The target is a DUF1508 domain-containing protein from Lysobacter.

Target sequence: MQAIPDYPRQFILSTDTRNRWRWFLFDDGMKPVARAFTTYRTYDACIEGIRQAVGIAQGAAVWDAELQRWDEQALARE

Starting nanobody, numbered sequentially like the target: QVQLQESGGGLVQAGGSLRLSCAASGSISDGSFMGWYRQAPGKQREFVAISVENLRAYAGSVKGRFTISRDNAKNTVYLQMNSLEPEDTAVYYCNVFQDGVSYWGQGTQVTVSA

Modelled complex:
Amino acid sequence: MQAIPDYPRQFILSTDTRNRWRWFLFDDGMKPVARAFTTYRTYDACIEGIRQAVGIAQGAAVWDAELQRWDEQALARE
Amino acid sequence: QVQLQESGGGLVQAGGSLRLSCAASGSISDGSFMGWYRQAPGKQREFVAISVENLRAYAGSVKGRFTISRDNAKNTVYLQMNSLEPEDTAVYYCNVFQDGVSYWGQGTQVTVSA
């Protein structure tokens, strides 16, 4: 019996054509989920950008800018 | 809206090569993700290769044998498949992910005979 391989959810870091670093986030099927808003001068700065994004996203609130209100159940809905 | 058409599939002997093409309608930006997936009978669709800007990434099973490339002037992504093995037999699907939406082609059959 052969397991069907899945890729782990992962960040992939790479340089662009200007030698600046950026990251892309993929789920465990390699579907794109998110990407860096900006680029970074160094690999380490890009890693720190990931750390900040992960840390900020945990527990982040959802603001509905069209209705001008918080959606407190947005991330809890199934 | 993006429409995708794969071509280049067929029957090839083990050790042989094929080049798949996927032509897209409309403009495909360098920031769009373009990729290839495959599905063998009775198996789940699996990742093969993905391209975004100058990043190229591959499934471990095809690394070193397959190469993804893009020709933005022709709105086309390619998959060069070398050293083909019978285990590469599958329907190969082109995928574009742009502006939060995935677009899929109808697929092209690749069959590798022993």
């Amino acid at each position: 019996m052969q397991a069907i391989p899945d890729y782990p959810r992962q960040f992939i870091l790479s340089t662009d054509t200007r030698n600046r670093w950026r990251w892309f986030l993929f789920d465990d099927g390699m579907k794109p989920v998110a990407r860096a808003f900006t680029t970074y001068r160094t690999y380490d700065a890009c890693i720190e950008g990931i750390r900040q994004a992960v840390g900020i996203a945990q527990g982040a609130a959802v603001w509905d800018a069209e209705l001008q209100r918080w959606d407190e159940q947005a991330l809890a809905r199934e | 809206q993006v429409q995708l058409q794969e071509s280049g599939g067929g029957l090839v002997q083990a050790g042989g090569s094929l080049r798949l093409s996927c032509a897209a309608s409309g403009s495909i930006s360098d920031g769009s993700f373009m990729g290839w997936y495959r599905q063998a009978p009775g198996k789940q669709r699996e990742f093969v290769a993905i391209s975004v800007e100058n990043l190229r990434a591959y499934a471990g099973s095809v690394k070193g044998r397959f190469t993804i490339s893009r020709d933005n002037a022709k709105n086309t992504v390619y998959l060069q498949m070398n050293s083909l093995e019978p285990e590469d037999t599958a329907v190969y699907y082109c995928n574009v992910f742009q502006d939060g939406v995935s677009y899929w082609g109808q697929g092209t059959q690749v069959t590798v005979s022993a």

Every structure and binding outcome here was computed by a predictive model rather than measured.

We began with Phe97→Leu in the binder's CDR3. Think of it as a predicted upgrade to binding. Both side chains rested on the target's Pro32, but with leucine the binder's Ile50 also reached target Phe26 and Pro32, while its Phe33 let go of target Arg35. Perhaps the smaller side chain helped its neighbors settle. This became the current lead.

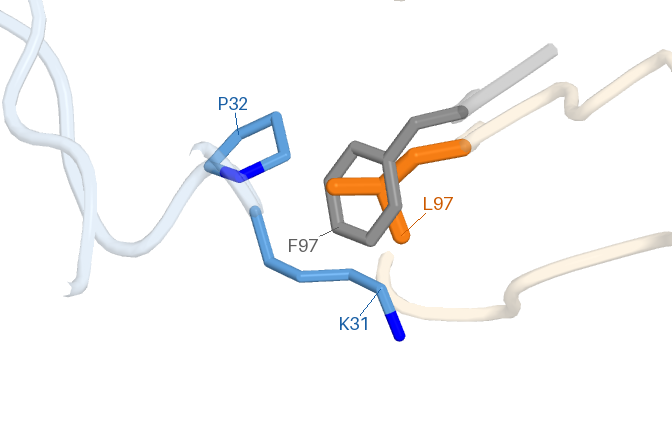
Phe97→Leu beside target Lys31 and Pro32, with the old side chain gray, the new one orange and target residues blue. Throughout, dashed lines are the polar contacts of just the one model drawn; the text follows the consensus of the predictions, so the two can differ.

Next came Val52→Leu + Asn54→Glu in CDR2. As a variant of the current lead, this was a weaker predicted binder. Leucine kept valine's contact with target Phe24. Asparagine had hydrogen-bonded to the target's Thr15 backbone and Arg22, and lain against Asp16; glutamate instead touched Thr17 and formed a salt bridge with Arg22. Meanwhile, binder Phe33 lost target Phe24 and Phe26, suggesting that the longer side chains disturbed the fit.

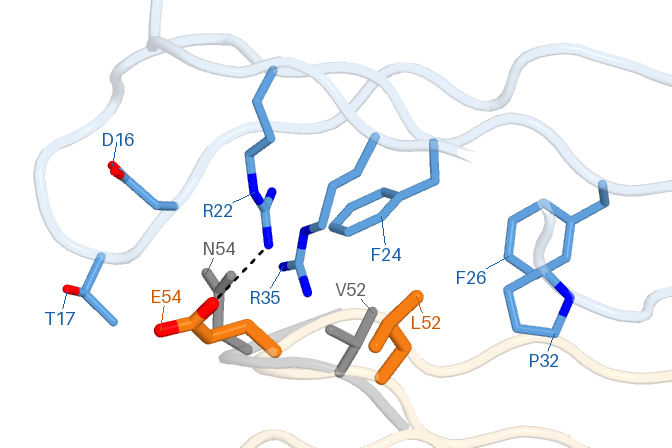
Val52→Leu + Asn54→Glu near target Thr17, Arg22 and Phe24.

For Gln98→Asn, in CDR3, the modelled binding outlook was likely neutral. Neither amide held a steady contact with the target, and a new backbone hydrogen bond from binder Tyr58 to target Tyr7 brought no evident benefit. We kept the current lead.

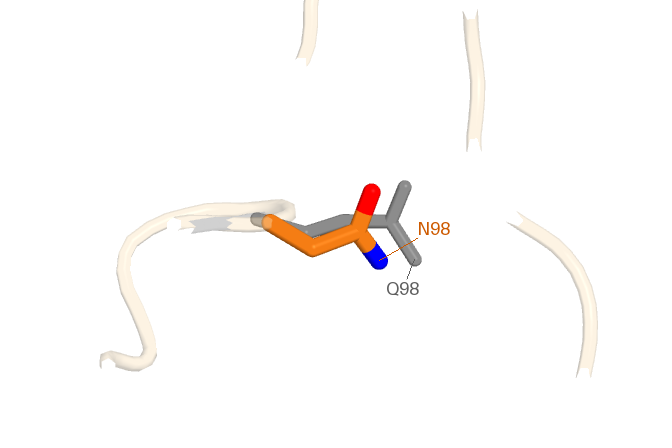
Gln98→Asn, with no target residue close enough to draw.

Now take Gly31→Tyr + Ala57→Phe, in CDR1 and CDR2. Think of this pair as a predicted downgrade. Tyrosine kept glycine's backbone hydrogen bond to target Arg35 and added packing against it. Alanine had only grazed target Ile12, whereas phenylalanine pressed on Ile12 and Met30. Those added contacts did not explain the decline, and neither replacement was kept.

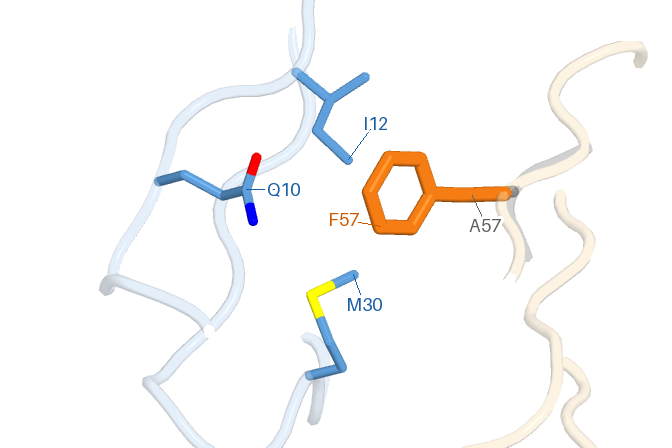
Ala57→Phe near target Gln10, Ile12 and Met30.

The following step combined Gly31→Asp + Phe33→Leu + Ile50→Leu across CDR1 and CDR2. This variant was a far weaker predicted binder than the current lead, with no reliable pose to inspect. Binder Phe33 had covered the target's Phe24, Phe26 and Pro32, and Ile50 had shared the latter two. Reshaping that hydrophobic cluster may have been costly, though the aspartate could also have contributed.

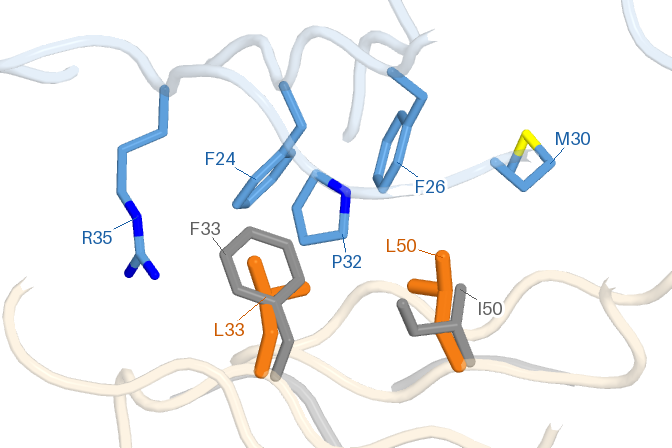
Phe33→Leu + Ile50→Leu near target Phe24, Phe26 and Pro32.

For Asn95→Tyr in CDR3, the computed binding outlook was likely negative. Asparagine had no lasting contact, while tyrosine lay against the target's Lys31 and Pro32. An aromatic ring can pack well on proline and on lysine's carbon chain, so the contacts left this result unexplained. The current lead stayed.

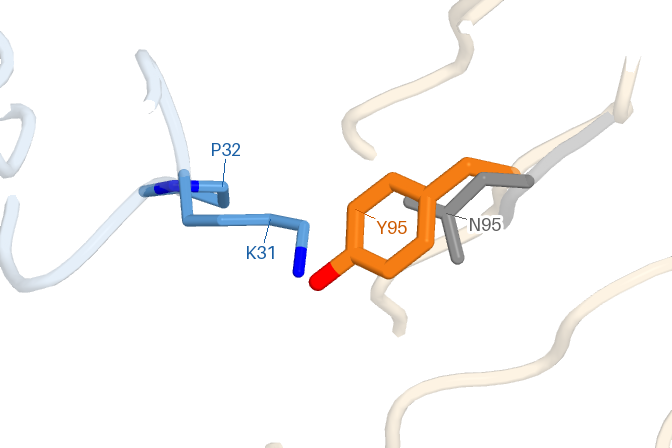
Asn95→Tyr beside target Lys31 and Pro32.

Then we had Gly31→Gln + Ser32→Ala in CDR1. Think of it as a neutral pair for predicted binding. Glutamine retained the backbone hydrogen bond to target Arg35 and added one from its side chain. Neither serine nor alanine engaged the target. The extra bond apparently bought little, and the pair was set aside.

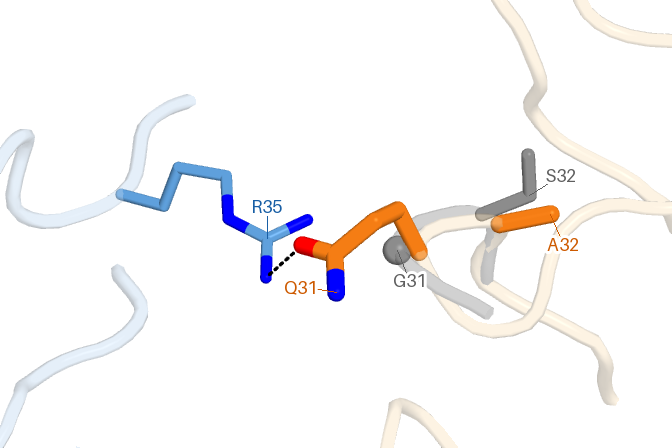
Gly31→Gln + Ser32→Ala near target Arg35.

Over in CDR2, Ile50→Gly + Leu55→Met + Ala57→Ile made a much weaker predicted binder than the current lead. The model could not place it with confidence. Previously, Ile50 had sat on target Phe26 and Pro32, Leu55 on Ile12 and Phe24, and Ala57 just within reach of Ile12. Stripping away the side chain at 50 was a plausible cause, but all three changed together.

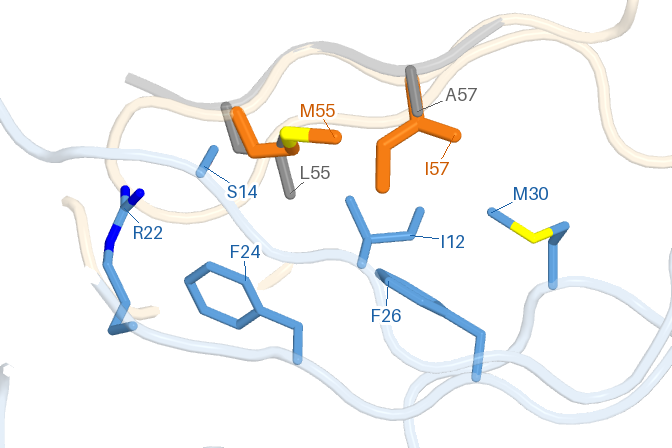
Leu55→Met + Ala57→Ile, overlaid on the earlier design's pose, near target Ile12, Phe24 and Phe26.

With Gly31→Tyr + Ile50→Val + Asn54→Gly, the predicted binding outlook was strongly negative. Again, no dependable pose emerged. Valine shortened a side chain that had packed on target Phe26 and Pro32, and glycine removed the amide that had bonded to the target's Thr15 backbone and Arg22. Either might have mattered, as might the tyrosine where glycine had met target Arg35.

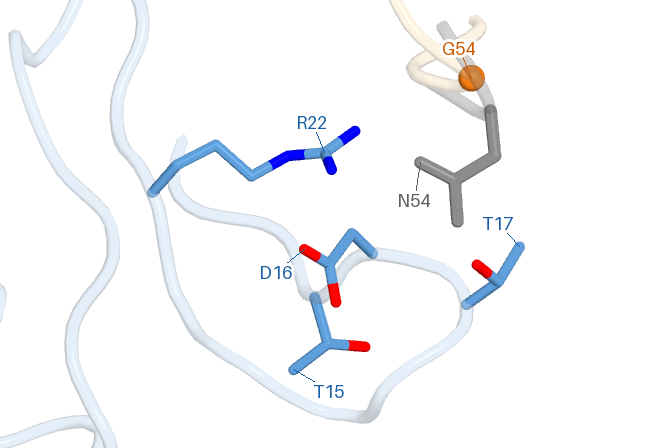
Asn54→Gly near target Thr15, Asp16 and Arg22.

Consider next Gly31→Gln + Asn95→Tyr + Ser102→Asp, spanning CDR1 and CDR3. Think of this combination as an upgrade to predicted binding. Glutamine again added its hydrogen bond to target Arg35, and tyrosine again met target Lys31 and Pro32. Where serine had made no steady contact, aspartate formed a salt bridge with that same lysine. Since tyrosine alone had been unfavorable, the ring and the charge may have worked together, although aspartate was never tested by itself. All three entered the current lead.

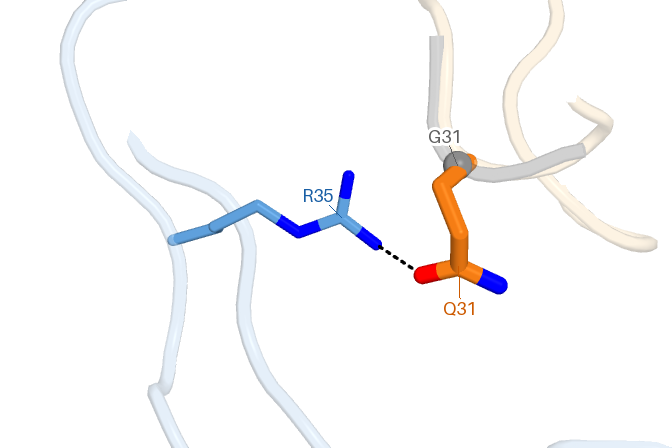
Gly31→Gln beside target Arg35.

As a variant of that design, Gln31→Asp + Tyr95→Asn was predicted to bind far more weakly. Aspartate held target Arg35 only through its backbone, with no salt bridge despite the opposite charges. Asparagine merely brushed target Lys31 and gave up Pro32. Elsewhere, binder Asn54 and Gly60 lost hydrogen bonds to target Arg22 and Tyr7, respectively. Tyrosine may have become useful in this setting, but the aspartate clouded that reading. We retained Gln31 and Tyr95.

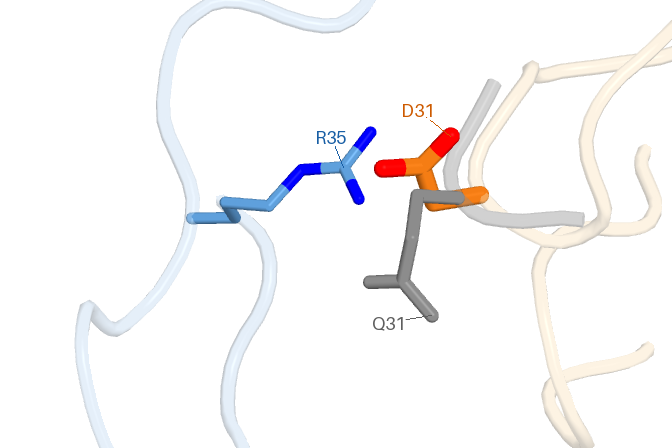
Gln31→Asp beside target Arg35.

For Val52→Ser, alone in CDR2, the modelled binding outlook was sharply negative. Valine had packed against target Phe24, which the small, polar serine hardly reached. Next door, binder Glu53 lost its salt bridges to target Arg22 and Arg35. I would infer that valine both covered the ring and helped position the loop for those charge pairs. It stayed.

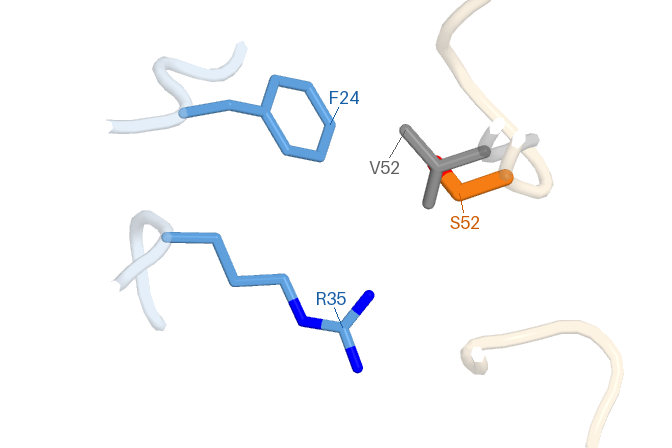
Val52→Ser near target Phe24 and Arg35.

Then came Leu55→Met + Leu97→Phe, in CDR2 and CDR3. Think of these as jointly neutral for computed binding. Methionine kept leucine's contacts with target Ile12 and Phe24 and added Phe26, while position 97 remained on target Pro32. However, binder Asp102 lost its salt bridge to target Lys31. Gains and losses may have cancelled, and the current lead was unchanged.

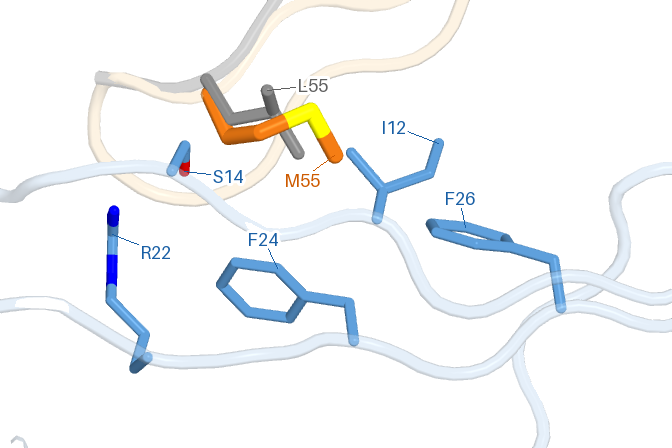
Leu55→Met near target Ile12, Phe24 and Phe26.

As a variant of the current lead, Ala57→Leu + Ala59→Gly, both in CDR2, was a stronger predicted binder. Alanine 57 had only skimmed target Ile12 and Met30; leucine packed on Ile12 and Phe26, as binder Leu55 relinquished Ile12. Glycine loosened the contact that Ala59 had made with target Tyr7. Leucine may have suited this hydrophobic patch better than the phenylalanine tried earlier, though neither was tested alone. Both replacements were carried forward.

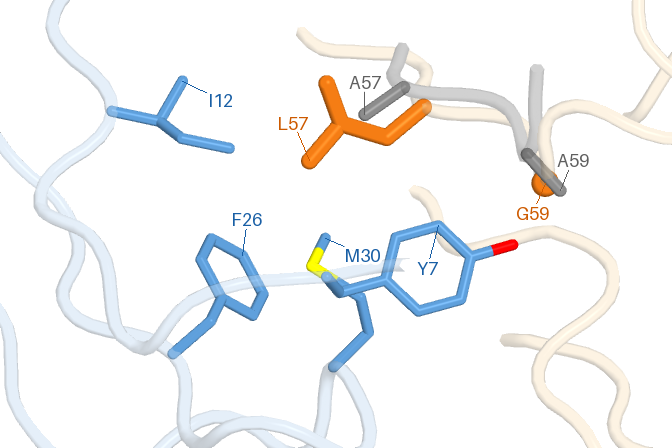
Ala57→Leu + Ala59→Gly near target Tyr7, Ile12 and Phe26.

For Gln31→Gly in CDR1, the predicted binding outlook was likely neutral. The side-chain hydrogen bond to target Arg35 disappeared, while the backbone bond remained. That suggested glutamine's side chain contributed little here, although it stayed in the current lead.

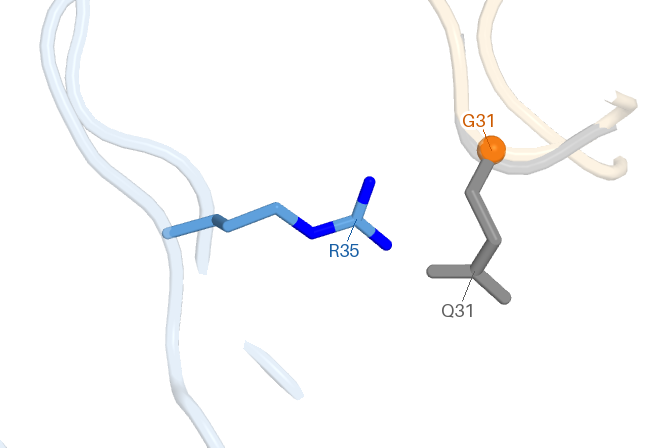
Gln31→Gly beside target Arg35.

Now consider Leu55→Gly + Leu57→Asn + Leu97→Ile, in CDR2 and CDR3. Think of this as a major downgrade to predicted binding. No trustworthy pose came back. The leucines had covered, in order, target Phe24, then Ile12 and Phe26, then Pro32. Glycine and polar asparagine would be poor partners for that greasy surface, though isoleucine's share of the loss was unknown. The leucines remained.

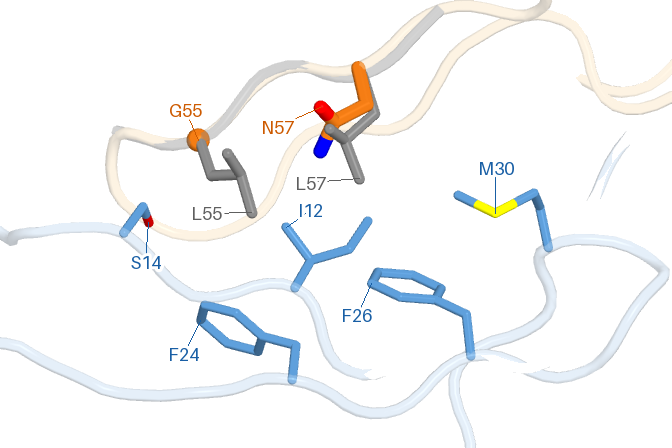
Leu55→Gly + Leu57→Asn, overlaid on the earlier design's pose, near target Ile12, Phe24 and Phe26.

Within CDR2, Val52→Leu + Asn54→Asp gave a far weaker predicted binder than the current lead. Leucine still touched target Phe24. Aspartate formed a salt bridge with target Arg22 and bonded to the backbone of Thr17 in place of Thr15. But binder Gln31 lost target Arg35, and Phe33 lost target Phe24. This echoed the glutamate step, and since both included Leu52, we could not separate extra bulk from added charge. Neither replacement was adopted.

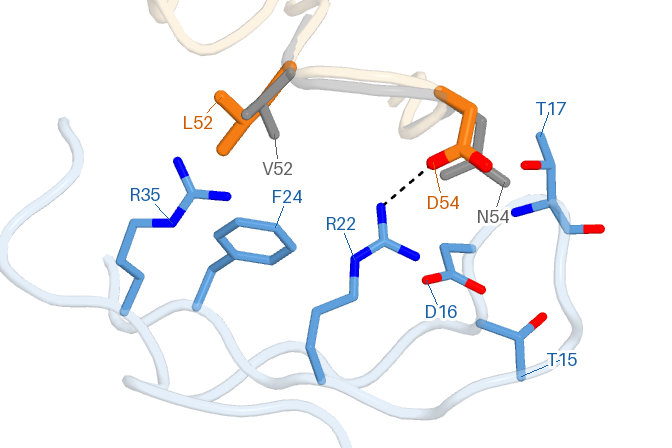
Val52→Leu + Asn54→Asp near target Thr17, Arg22 and Phe24.

The best design overall therefore carried Gly31→Gln + Ala57→Leu + Ala59→Gly + Asn95→Tyr + Leu at 97 in place of Phe + Ser102→Asp. Its predicted binding was far better than the starting nanobody's, with moderate confidence in the modelled interface.

Its sequence: QVQLQESGGGLVQAGGSLRLSCAASGSISDQSFMGWYRQAPGKQREFVAISVENLRLYGGSVKGRFTISRDNAKNTVYLQMNSLEPEDTAVYYCYVLQDGVDYWGQGTQVTVSA

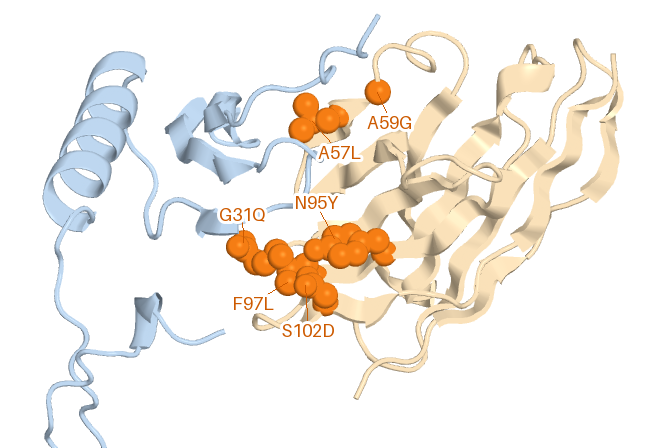
The whole final complex, with the target pale blue, the binder pale orange and side chains that differ from the start as orange spheres.

So what did this target want? The predictions favored hydrophobic cover for its Ile12, Phe24, Phe26 and Pro32, supplied by binder Phe33, Ile50, Val52 and leucines at 55, 57 and 97. Around that patch, they favored keeping binder Glu53 between target Arg22 and Arg35, the neutral amide of Asn54 by the target's Thr15 backbone, and Tyr95 together with Asp102 at target Lys31. Framework residues Tyr37 and Phe47 stayed against target Met30, with Phe47 also on Tyr7. At binder position 31, glycine served as well as glutamine.

The predictions disfavored serine at binder position 52, as well as combinations that paired leucine there with an acid at 54, altered Ile50, stripped the CDR2 leucines, or put tyrosine or aspartate at 31. Above all, they favored preserving the fit of the hydrophobic cluster, since an added contact did not reliably improve predicted binding.